Side-chain swaps in a nanobody against pantetheine-phosphate adenylyltransferase

The target is pantetheine-phosphate adenylyltransferase from Actinomycetaceae, an enzyme of coenzyme A biosynthesis. Its site combines a helical face bearing exposed hydrophobic side chains with neighbouring strands and loops rich in glycine and serine.

Target sequence: MVTALFPGSFDPVTNGHLDLITRAAQIFDHVVVAVGFNMAKPGWMSVAQRVELLRRTVEDQLELDNVSVGQFEGLTTDYAEHVGATVIIKGSRSSADWEWEYTQAAVNRKLSGIDTLILPADSQWATLSSSIVRELARYGAPLEGLVPPLVAAAIDGRHSELSQQSNASTLDLEEAKDREDGAGKQRPVS

Starting nanobody: QVQLQESGGGLVQPGGSLRLSCAASGSIASFDFMGWYRQAPGKQREQVATILSNGKTVYADSVKGRFTISRDNAKNTVYLQMNSLKPEDTAVYYCNARDYEDAFDSTASWGQGTQVTVSS

In silico complex, binder last:
Amino acid sequence: MVTALFPGSFDPVTNGHLDLITRAAQIFDHVVVAVGFNMAKPGWMSVAQRVELLRRTVEDQLELDNVSVGQFEGLTTDYAEHVGATVIIKGSRSSADWEWEYTQAAVNRKLSGIDTLILPADSQWATLSSSIVRELARYGAPLEGLVPPLVAAAIDGRHSELSQQSNASTLDLEEAKDREDGAGKQRPVS
Amino acid sequence: QVQLQESGGGLVQPGGSLRLSCAASGSIASFDFMGWYRQAPGKQREQVATILSNGKTVYADSVKGRFTISRDNAKNTVYLQMNSLKPEDTAVYYCNARDYEDAFDSTASWGQGTQVTVSS
């Protein structure tokens, strides 16, 4: 039995990520898709939101029963050991990505003995990234075909709500206070 | 996208020392990997030293014991202290930064490079 770890920020998850998750789930007995975070750098979406969107997409859209979703802070190789993964899966969209994944794989192997397998991205996803999705979202551009439907809906709701708050300054102050982030709380590990 | 600028390169005699700096345009506290790479003419770029977010370091065998990577999050700067330099260390040295998103979202952040020349 081989468990693979597929780490990323998934901020947000994209259809390029889903392609890789699906392909990894066909190769390995189990795949852990894990949201990596650093408390010093808050993401665009909260870690809890990223995990929940991933979990629902894997279960409802992909219908994969050998994929679980987790979260971690710190070294990818430490989390791999924690979940019993013996291999790390990464994607590559370009020659520049390949050079970096090769270097990270070598570092991770030296630290832990855990190997990395690198999957080339399908050409249709070669230019897709979470950064591009975040940029499109800032301008209210359509996201169909780029992200899972649940992710698109979450982004549309966020964009519409932020625009309304920007136009109602008094309400913005109260809503910002009511939306206090839970930054000091640990999230359960599944 | 953070921008990186290397400095501190130059001409030095064998056995000498240099300290490279890599200044970032934004916070470096959130990067999972920061490191120094080098490329000699006609060769592929190679990893020299990497520092992880928790402070762990990894060195190429050829520089272990002679080079030290460090970071100063308050100054958004990564350093490479290079001691006991050899002619084989002659290369352009590049700083790099990555986080979890770099595998899927964007090009890695690279500096422009700084030349280190070690000649007798």
């Amino acid at each position: 039995m081989v468990t693979a770890l597929f780490p990323g920020s998934f901020d947000p998850v994209t259809n390029g990520h889903l392609d890789l998750i699906t392909r990894a789930a066909q190769i390995f007995d189990h795949v852990v898709v894990a949201v990596g975070f650093n408390m010093a750098k808050p993401g665009w979406m909260s870690v809890a939101q990223r995990v929940e969107l991933l979990r629902r997409t894997v279960e409802d859209q992909l219908e994969l029963d050998n994929v679980s979703v987790g979260q971690f802070e710190g070294l990818t190789t430490d989390y791999a050991e924690h979940v019993g993964a013996t291999v790390i899966i990464k994607g590559s969209r370009s020659s520049a990505d390949w050079e970096w994944e090769y270097t990270q794989a070598a570092v991770n192997r030296k630290l832990s003995g855990i190997d990395t397998l690198i999957l080339p991205a399908d050409s249709q996803w070669a230019t897709l990234s979470s950064s591009i999705v975040r940029e499109l979202a800032r301008y209210g551009a359509p996201l169909e075909g780029l992200v899972p439907p649940l992710v698109a809906a979450a982004i549309d709701g966020r964009h519409s709500e932020l625009s309304q708050q920007s136009n109602a300054s008094t309400l913005d102050l109260e809503e910002a206070k009511d939306r206090e982030d839970g930054a000091g709380k640990q999230r359960p590990v599944s | 996208q953070v921008q990186l600028q290397e400095s501190g390169g130059g001409l030095v005699q064998p056995g000498g020392s240099l300290r490279l700096s890599c200044a970032a345009s934004g916070s470096i506290a959130s990067f999972d990997f920061m490191g120094w790479y080098r490329q000699a003419p006609g060769k592929q770029r190679e990893q020299v030293a990497t520092i992880l977010s928790n402070g762990k370091t990894v060195y190429a065998d050829s520089v272990k014991g002679r080079f030290t990577i460090s970071r100063d999050n308050a100054k958004n700067t990564v350093y490479l202290q290079m001691n006991s330099l050899k002619p084989e260390d002659t290369a352009v040295y590049y700083c790099n930064a990555r986080d979890y998103e770099d595998a899927f979202d964007s090009t890695a952040s690279w500096g422009q490079g700084t030349q280190v020349t070690v000649s007798s």

Numbering runs sequentially along each chain and follows no antibody scheme. Every structure and binding outcome here comes from computation rather than experiment. Each round alters the best design so far, called the baseline.

Round 1 makes the swaps Y59D and A108F. Binder Tyr59 hydrogen-bonds through its backbone to target Lys110, and binder Ala108 rests on target Trp100. The change is predicted to be neutral for binding, so the baseline stays. Both contacts persist, the first presumably because it needs no particular side chain.

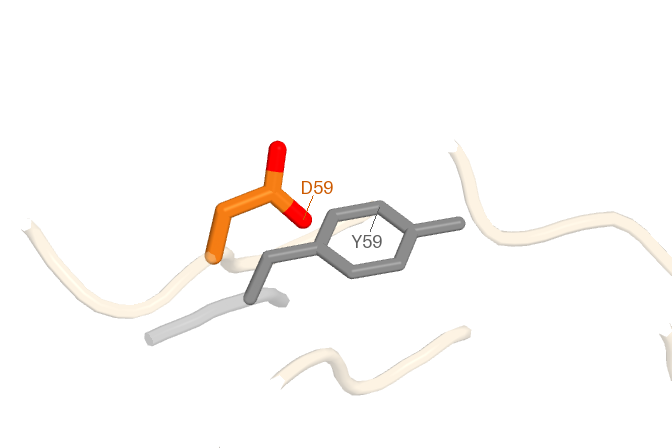
Y59D, with the old side chain gray and the new one orange; target residues, blue in close-ups, are too distant to appear here. Only one of the repeated predictions is pictured each time, with dashes for its possible hydrogen bonds; some don't hold up in repeat predictions, and the text doesn't count them.

Round 2 tries R98F and E101V in CDR3. Binder Arg98 lies against target Trp100 and forms a salt bridge with target Glu101, while the binder's own Glu101 grazes target Ser9. The prediction is little change, and neither swap is kept. Phenylalanine meets target Trp100 and Gln104, and valine meets Ser9 and Gly36, so packing may offset the lost bridge.

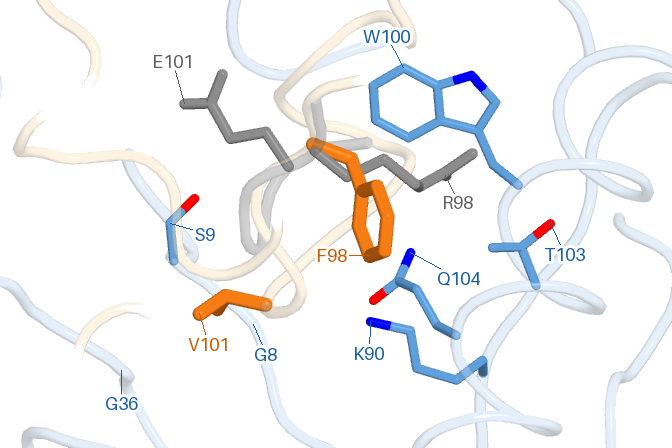
R98F and E101V near target Ser9, Gly36, Trp100 and Gln104, with the old binder laid onto the new pose.

Round 3 pairs R98M with F33Y in CDR1, where binder Phe33 brushes target Gln104, Val107 and Asn108. If tested, this pair should come out level with the baseline, which stands. Tyrosine packs more closely and hydrogen-bonds to target Asn108, while methionine keeps the Trp100 contact without the bridge. Losses elsewhere, including binder Tyr100 against target Phe72, may cancel the gains.

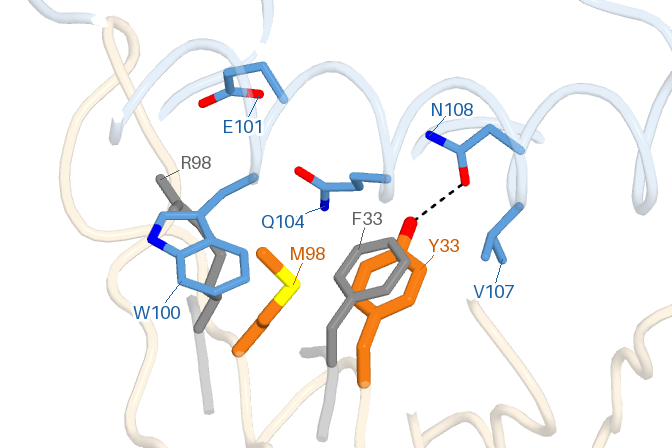
F33Y and R98M beside target Trp100, Glu101, Gln104, Val107 and Asn108.

Round 4 combines S53D and R98G. Binder Ser53 has no consistent partner, whereas binder Arg98 covers target Trp100. The change is predicted to hurt binding and is dropped. No reliable pose emerges to explain why, though both stripping the side chain from position 98 and charging position 53 are plausible causes.

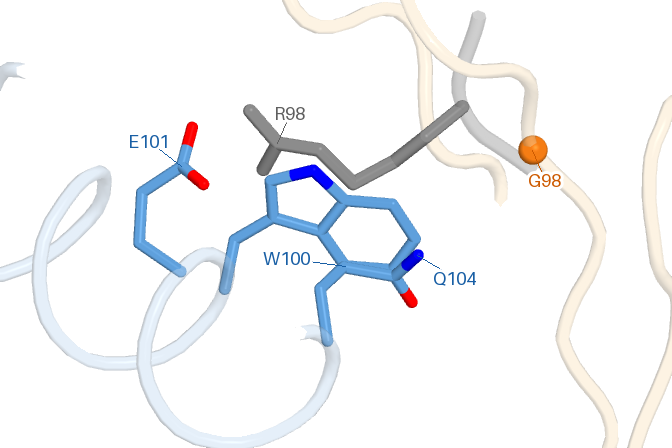
R98G with target Trp100, Glu101 and Gln104.

Round 5 makes D105E, S106Y and A108M. The old aspartate hydrogen-bonds to target Ser130, the serine skims target Arg93 and Asp97, and the alanine touches target Trp100. The forecast is worse binding, so the baseline holds. Glutamate bonds along target Ser129 to Ser131, and tyrosine reaches Asp97. However, binder Met108 and Asn96 both leave target Trp100, and binder Arg98 loses its bridge, which may outweigh the new bonds.

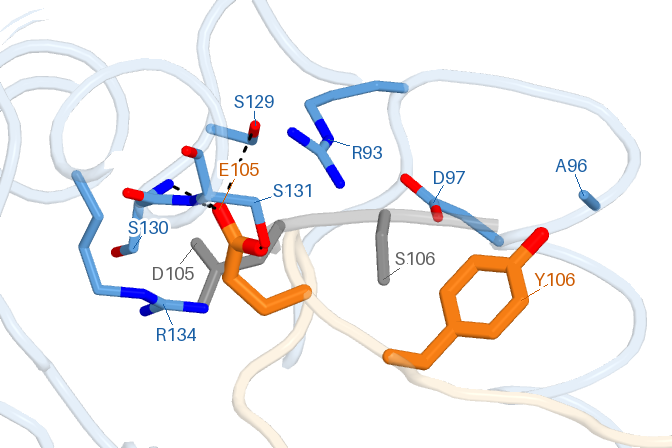
D105E and S106Y among target Arg93, Asp97 and Ser129 to Ser131.

Round 6 tries Y59F and F104M. Binder Tyr59 bonds to target Lys110, while binder Phe104 sits against target His17 and Leu20. In a test, this design would be expected to match the baseline, and it is set aside. Methionine adds target Gly16, Arg93 and Ala121 as packing partners, suggesting a pocket that accepts different hydrophobic shapes, but position 59 loses its bond.

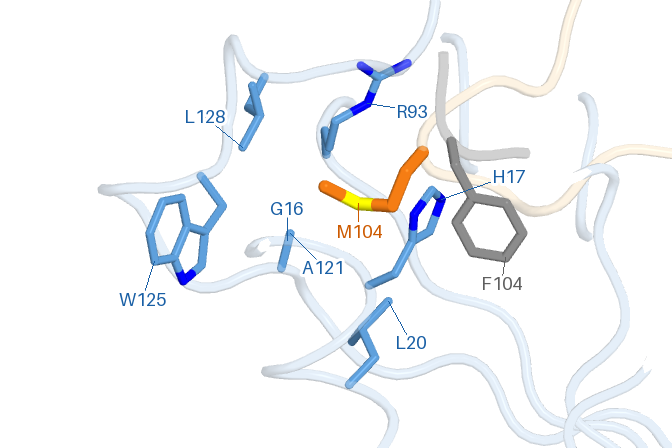
F104M among target Gly16, His17, Leu20, Arg93 and Ala121.

Round 7 introduces V58G and A103S. Binder Val58 in CDR2 nestles against target Val107, Lys110 and Leu111, and binder Ala103 lightly touches the region around target Lys90 and Gly91. The change is predicted to hurt binding badly and is discarded. The pose is uncertain, but glycine cannot fill the valine's hydrophobic patch, and serine may add its own cost.

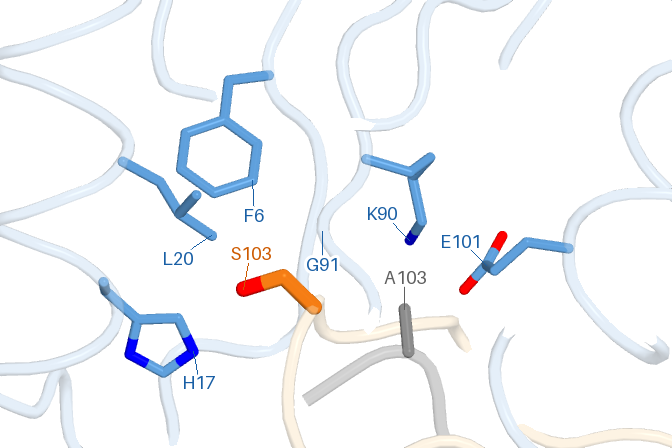
A103S near target His17, Leu20, Lys90 and Gly91.

Round 8 makes Y100N, E101D and D105Q. Binder Tyr100 lies against target Gly8, Gly36, Phe37 and Phe72 and bonds to the Gly74 backbone; the other two positions face target Ser9 and Ser130. Modelling points to worse binding, and the swaps are dropped. There is no dependable pose, although asparagine seems too small to replace the aromatic ring.

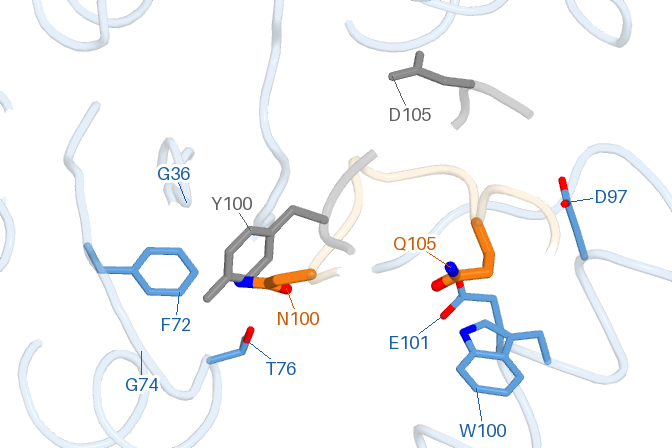
Y100N and D105Q with target Gly36, Phe72, Gly74, Asp97 and Trp100.

Round 9 brings S30R, Y59R and D99K. The backbones of binder Ser30 and Tyr59 bond to target Asn38 and Lys110 respectively, and binder Asp99 pairs with target Lys41. If tested, this design should fall far behind the baseline, which is retained. No trustworthy pose results; positive charges placed near two target lysines may be repelled.

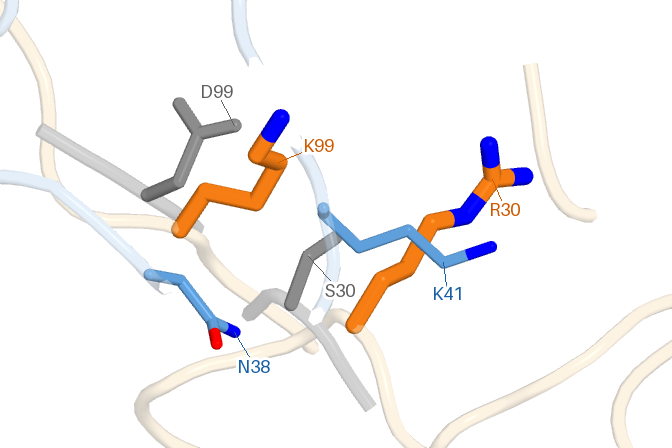
S30R and D99K beside target Asn38 and Lys41.

Round 10 revisits R98M, over target Trp100, alongside D102E, at a position with no stable contact. The change is computed to be neutral and is not kept. Glutamate reaches far enough to bond with target His17 and Ser130, while methionine covers Trp100 and Gln104. Position 98 again appears able to do without its charge.

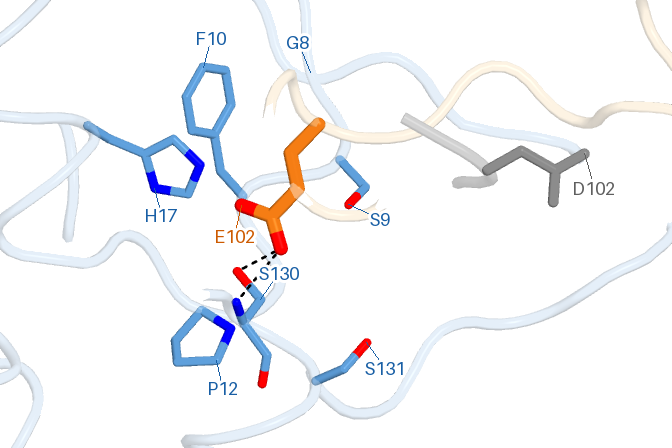
D102E near target Ser9, His17 and Ser130, with the old binder laid onto the new pose.

Round 11 combines S30N, T50I and S53D. Binder Ser30 contacts target Asn38 and Lys41, binder Thr50 just reaches target Val107, and binder Ser53 lacks a steady partner. The prediction is much worse binding, so all are dropped. Without a credible pose the cause is unclear, though S53D also features in the loss of round 4.

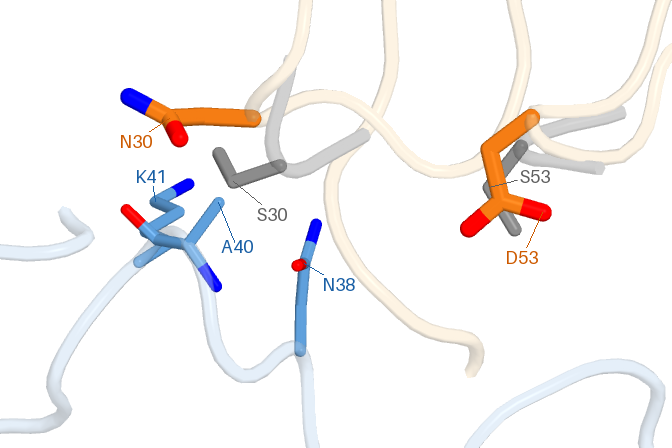
S30N and S53D with target Asn38, Ala40 and Lys41.

Round 12 tries A29T, F33L and E101Q, whose original residues make glancing contacts around target Asn38, Gln104 and Ser9 respectively. This design is expected to trail the baseline and is not kept. Threonine and leucine remain loosely engaged, while glutamine meets target Gly36 and bonds to the Phe37 backbone. These contacts do not explain the decline.

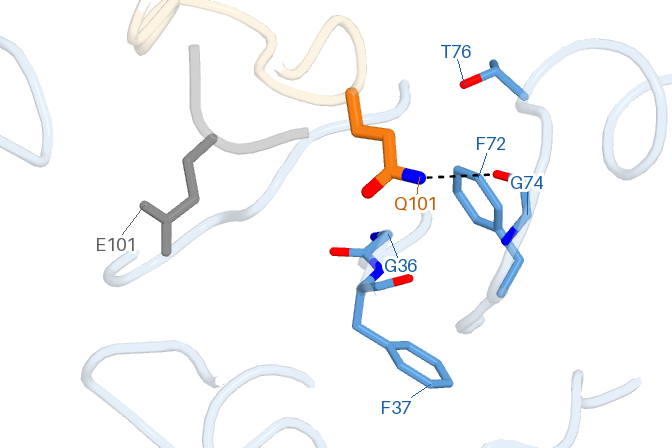
E101Q near target Gly36, Phe37 and Phe72, with the old binder laid onto the new pose.

Round 13 makes A103G and A108P. Binder Ala103 grazes target Lys90, Gly91, Asp97 and Glu101, and binder Ala108 rests on target Trp100. The change is predicted to help binding greatly, and both swaps enter the baseline. The glycine backbone bonds to target Arg93, and proline stays on Trp100. Binder Arg45 gains a salt bridge to target Glu99, while binder Arg98 trades its bridge for a bond to the target Trp100 backbone. Glycine permits unusual backbone angles and proline restricts them, so together they may settle CDR3 into a better-fitting shape.

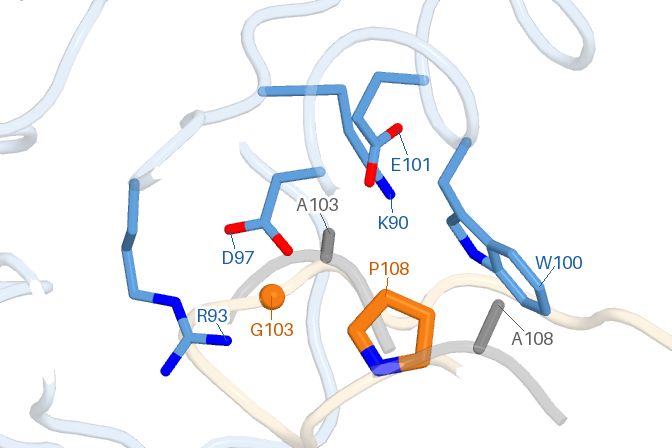
A103G and A108P with target Lys90, Arg93, Asp97, Trp100 and Glu101.

Round 14 adds D32I and F104W. Binder Asp32 lies against target Gly74 and Leu75, and binder Phe104 now occupies a pocket formed by target Gly16, His17, Leu20, Gly91, Arg93 and Ala121. The forecast is better binding, and both are carried forward. Tryptophan keeps those packing partners, whereas isoleucine makes only faint contact and binder Asp105 loses some bonds. Fuller packing by the larger ring is a plausible reason, though neither swap is tried alone.

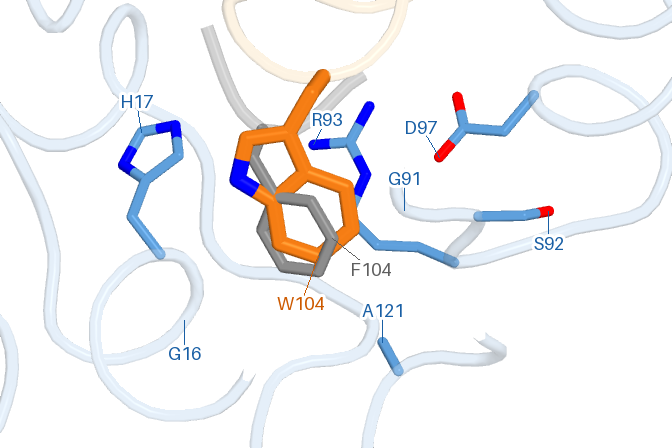
F104W among target Gly16, His17, Gly91, Arg93 and Ala121.

Round 15 tries S30M and D105P. Binder Ser30 bonds through its backbone to target Asn38, and binder Asp105 bonds to target Ser9 and Ser131. If tested, the pair should land far behind the baseline, which stays. Methionine keeps its backbone bond, but the pose shifts, proline lies against target Asp97, Trp100 and Glu101, and binder Arg45 loses its bridge. Lacking both a carboxylate and a backbone NH, proline probably cannot sustain the aspartate's bonds.

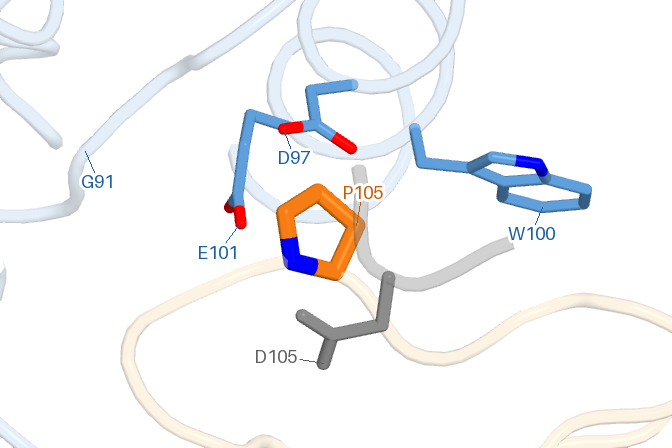
D105P near target Asp97, Trp100 and Glu101, with the old binder laid onto the new pose.

Round 16 makes I32E, F33L and E101G. Binder Ile32 skims target Gly74 and Leu75, binder Phe33 presses on target Leu75 and Val107, and binder Glu101 brushes target Ser9 and Lys41. The change is predicted to help binding, and all three join the baseline. The new glutamate lies against target Leu75 and bonds to the side chain and backbone of Thr76; leucine meets target Gln104, and glycine makes little contact. The added bonds may explain the gain. F33L also appears in the unfavorable round 12, so its own contribution is unresolved.

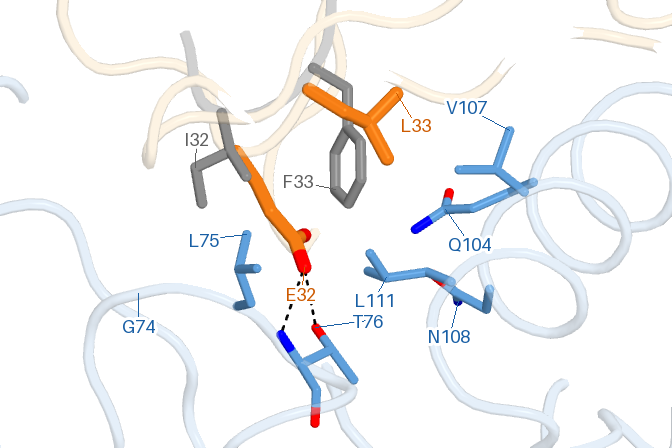
I32E and F33L beside target Leu75, Thr76, Gln104 and Val107.

The best design overall comes from round 16. It carries D32E, F33L, E101G, A103G, F104W and A108P, and is predicted to bind far better than the start, with a confidently modelled interface.

Final sequence: QVQLQESGGGLVQPGGSLRLSCAASGSIASFELMGWYRQAPGKQREQVATILSNGKTVYADSVKGRFTISRDNAKNTVYLQMNSLKPEDTAVYYCNARDYGDGWDSTPSWGQGTQVTVSS

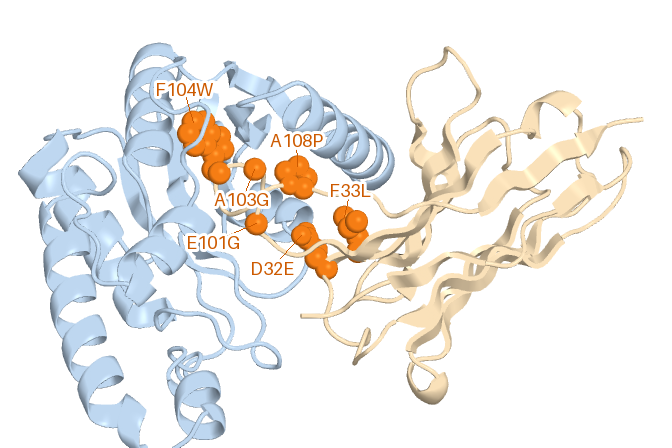
The whole final complex, with the target pale blue, the binder pale orange and side chains that differ from the start as orange spheres.

The predictions favor a binder that covers the target's hydrophobic face. Binder Pro108, Trp110 and a long or bulky residue at 98 surround target Trp100, while aliphatic binder Leu52 and Val58 cover the patch of target Leu75, Val107 and Leu111. In CDR3, they favor an aromatic at 100, a large hydrophobe such as tryptophan at 104, and glycine at 103 together with proline at 108. Charged side chains complete the interface: binder Glu32 meets target Thr76, Arg45 meets target Glu99, Asp61 meets target Lys110, Asp99 meets target Lys41, and Asp105 meets target His17 and the backbone around Ser9.

The predictions disfavor designs that shrink binder positions 58, 98 or 100 sharply, replace Ser30 or Asp105, put aspartate at 53, or bring positive charge toward the target's lysines. Because these swaps always arrive with others, each caution remains an inference.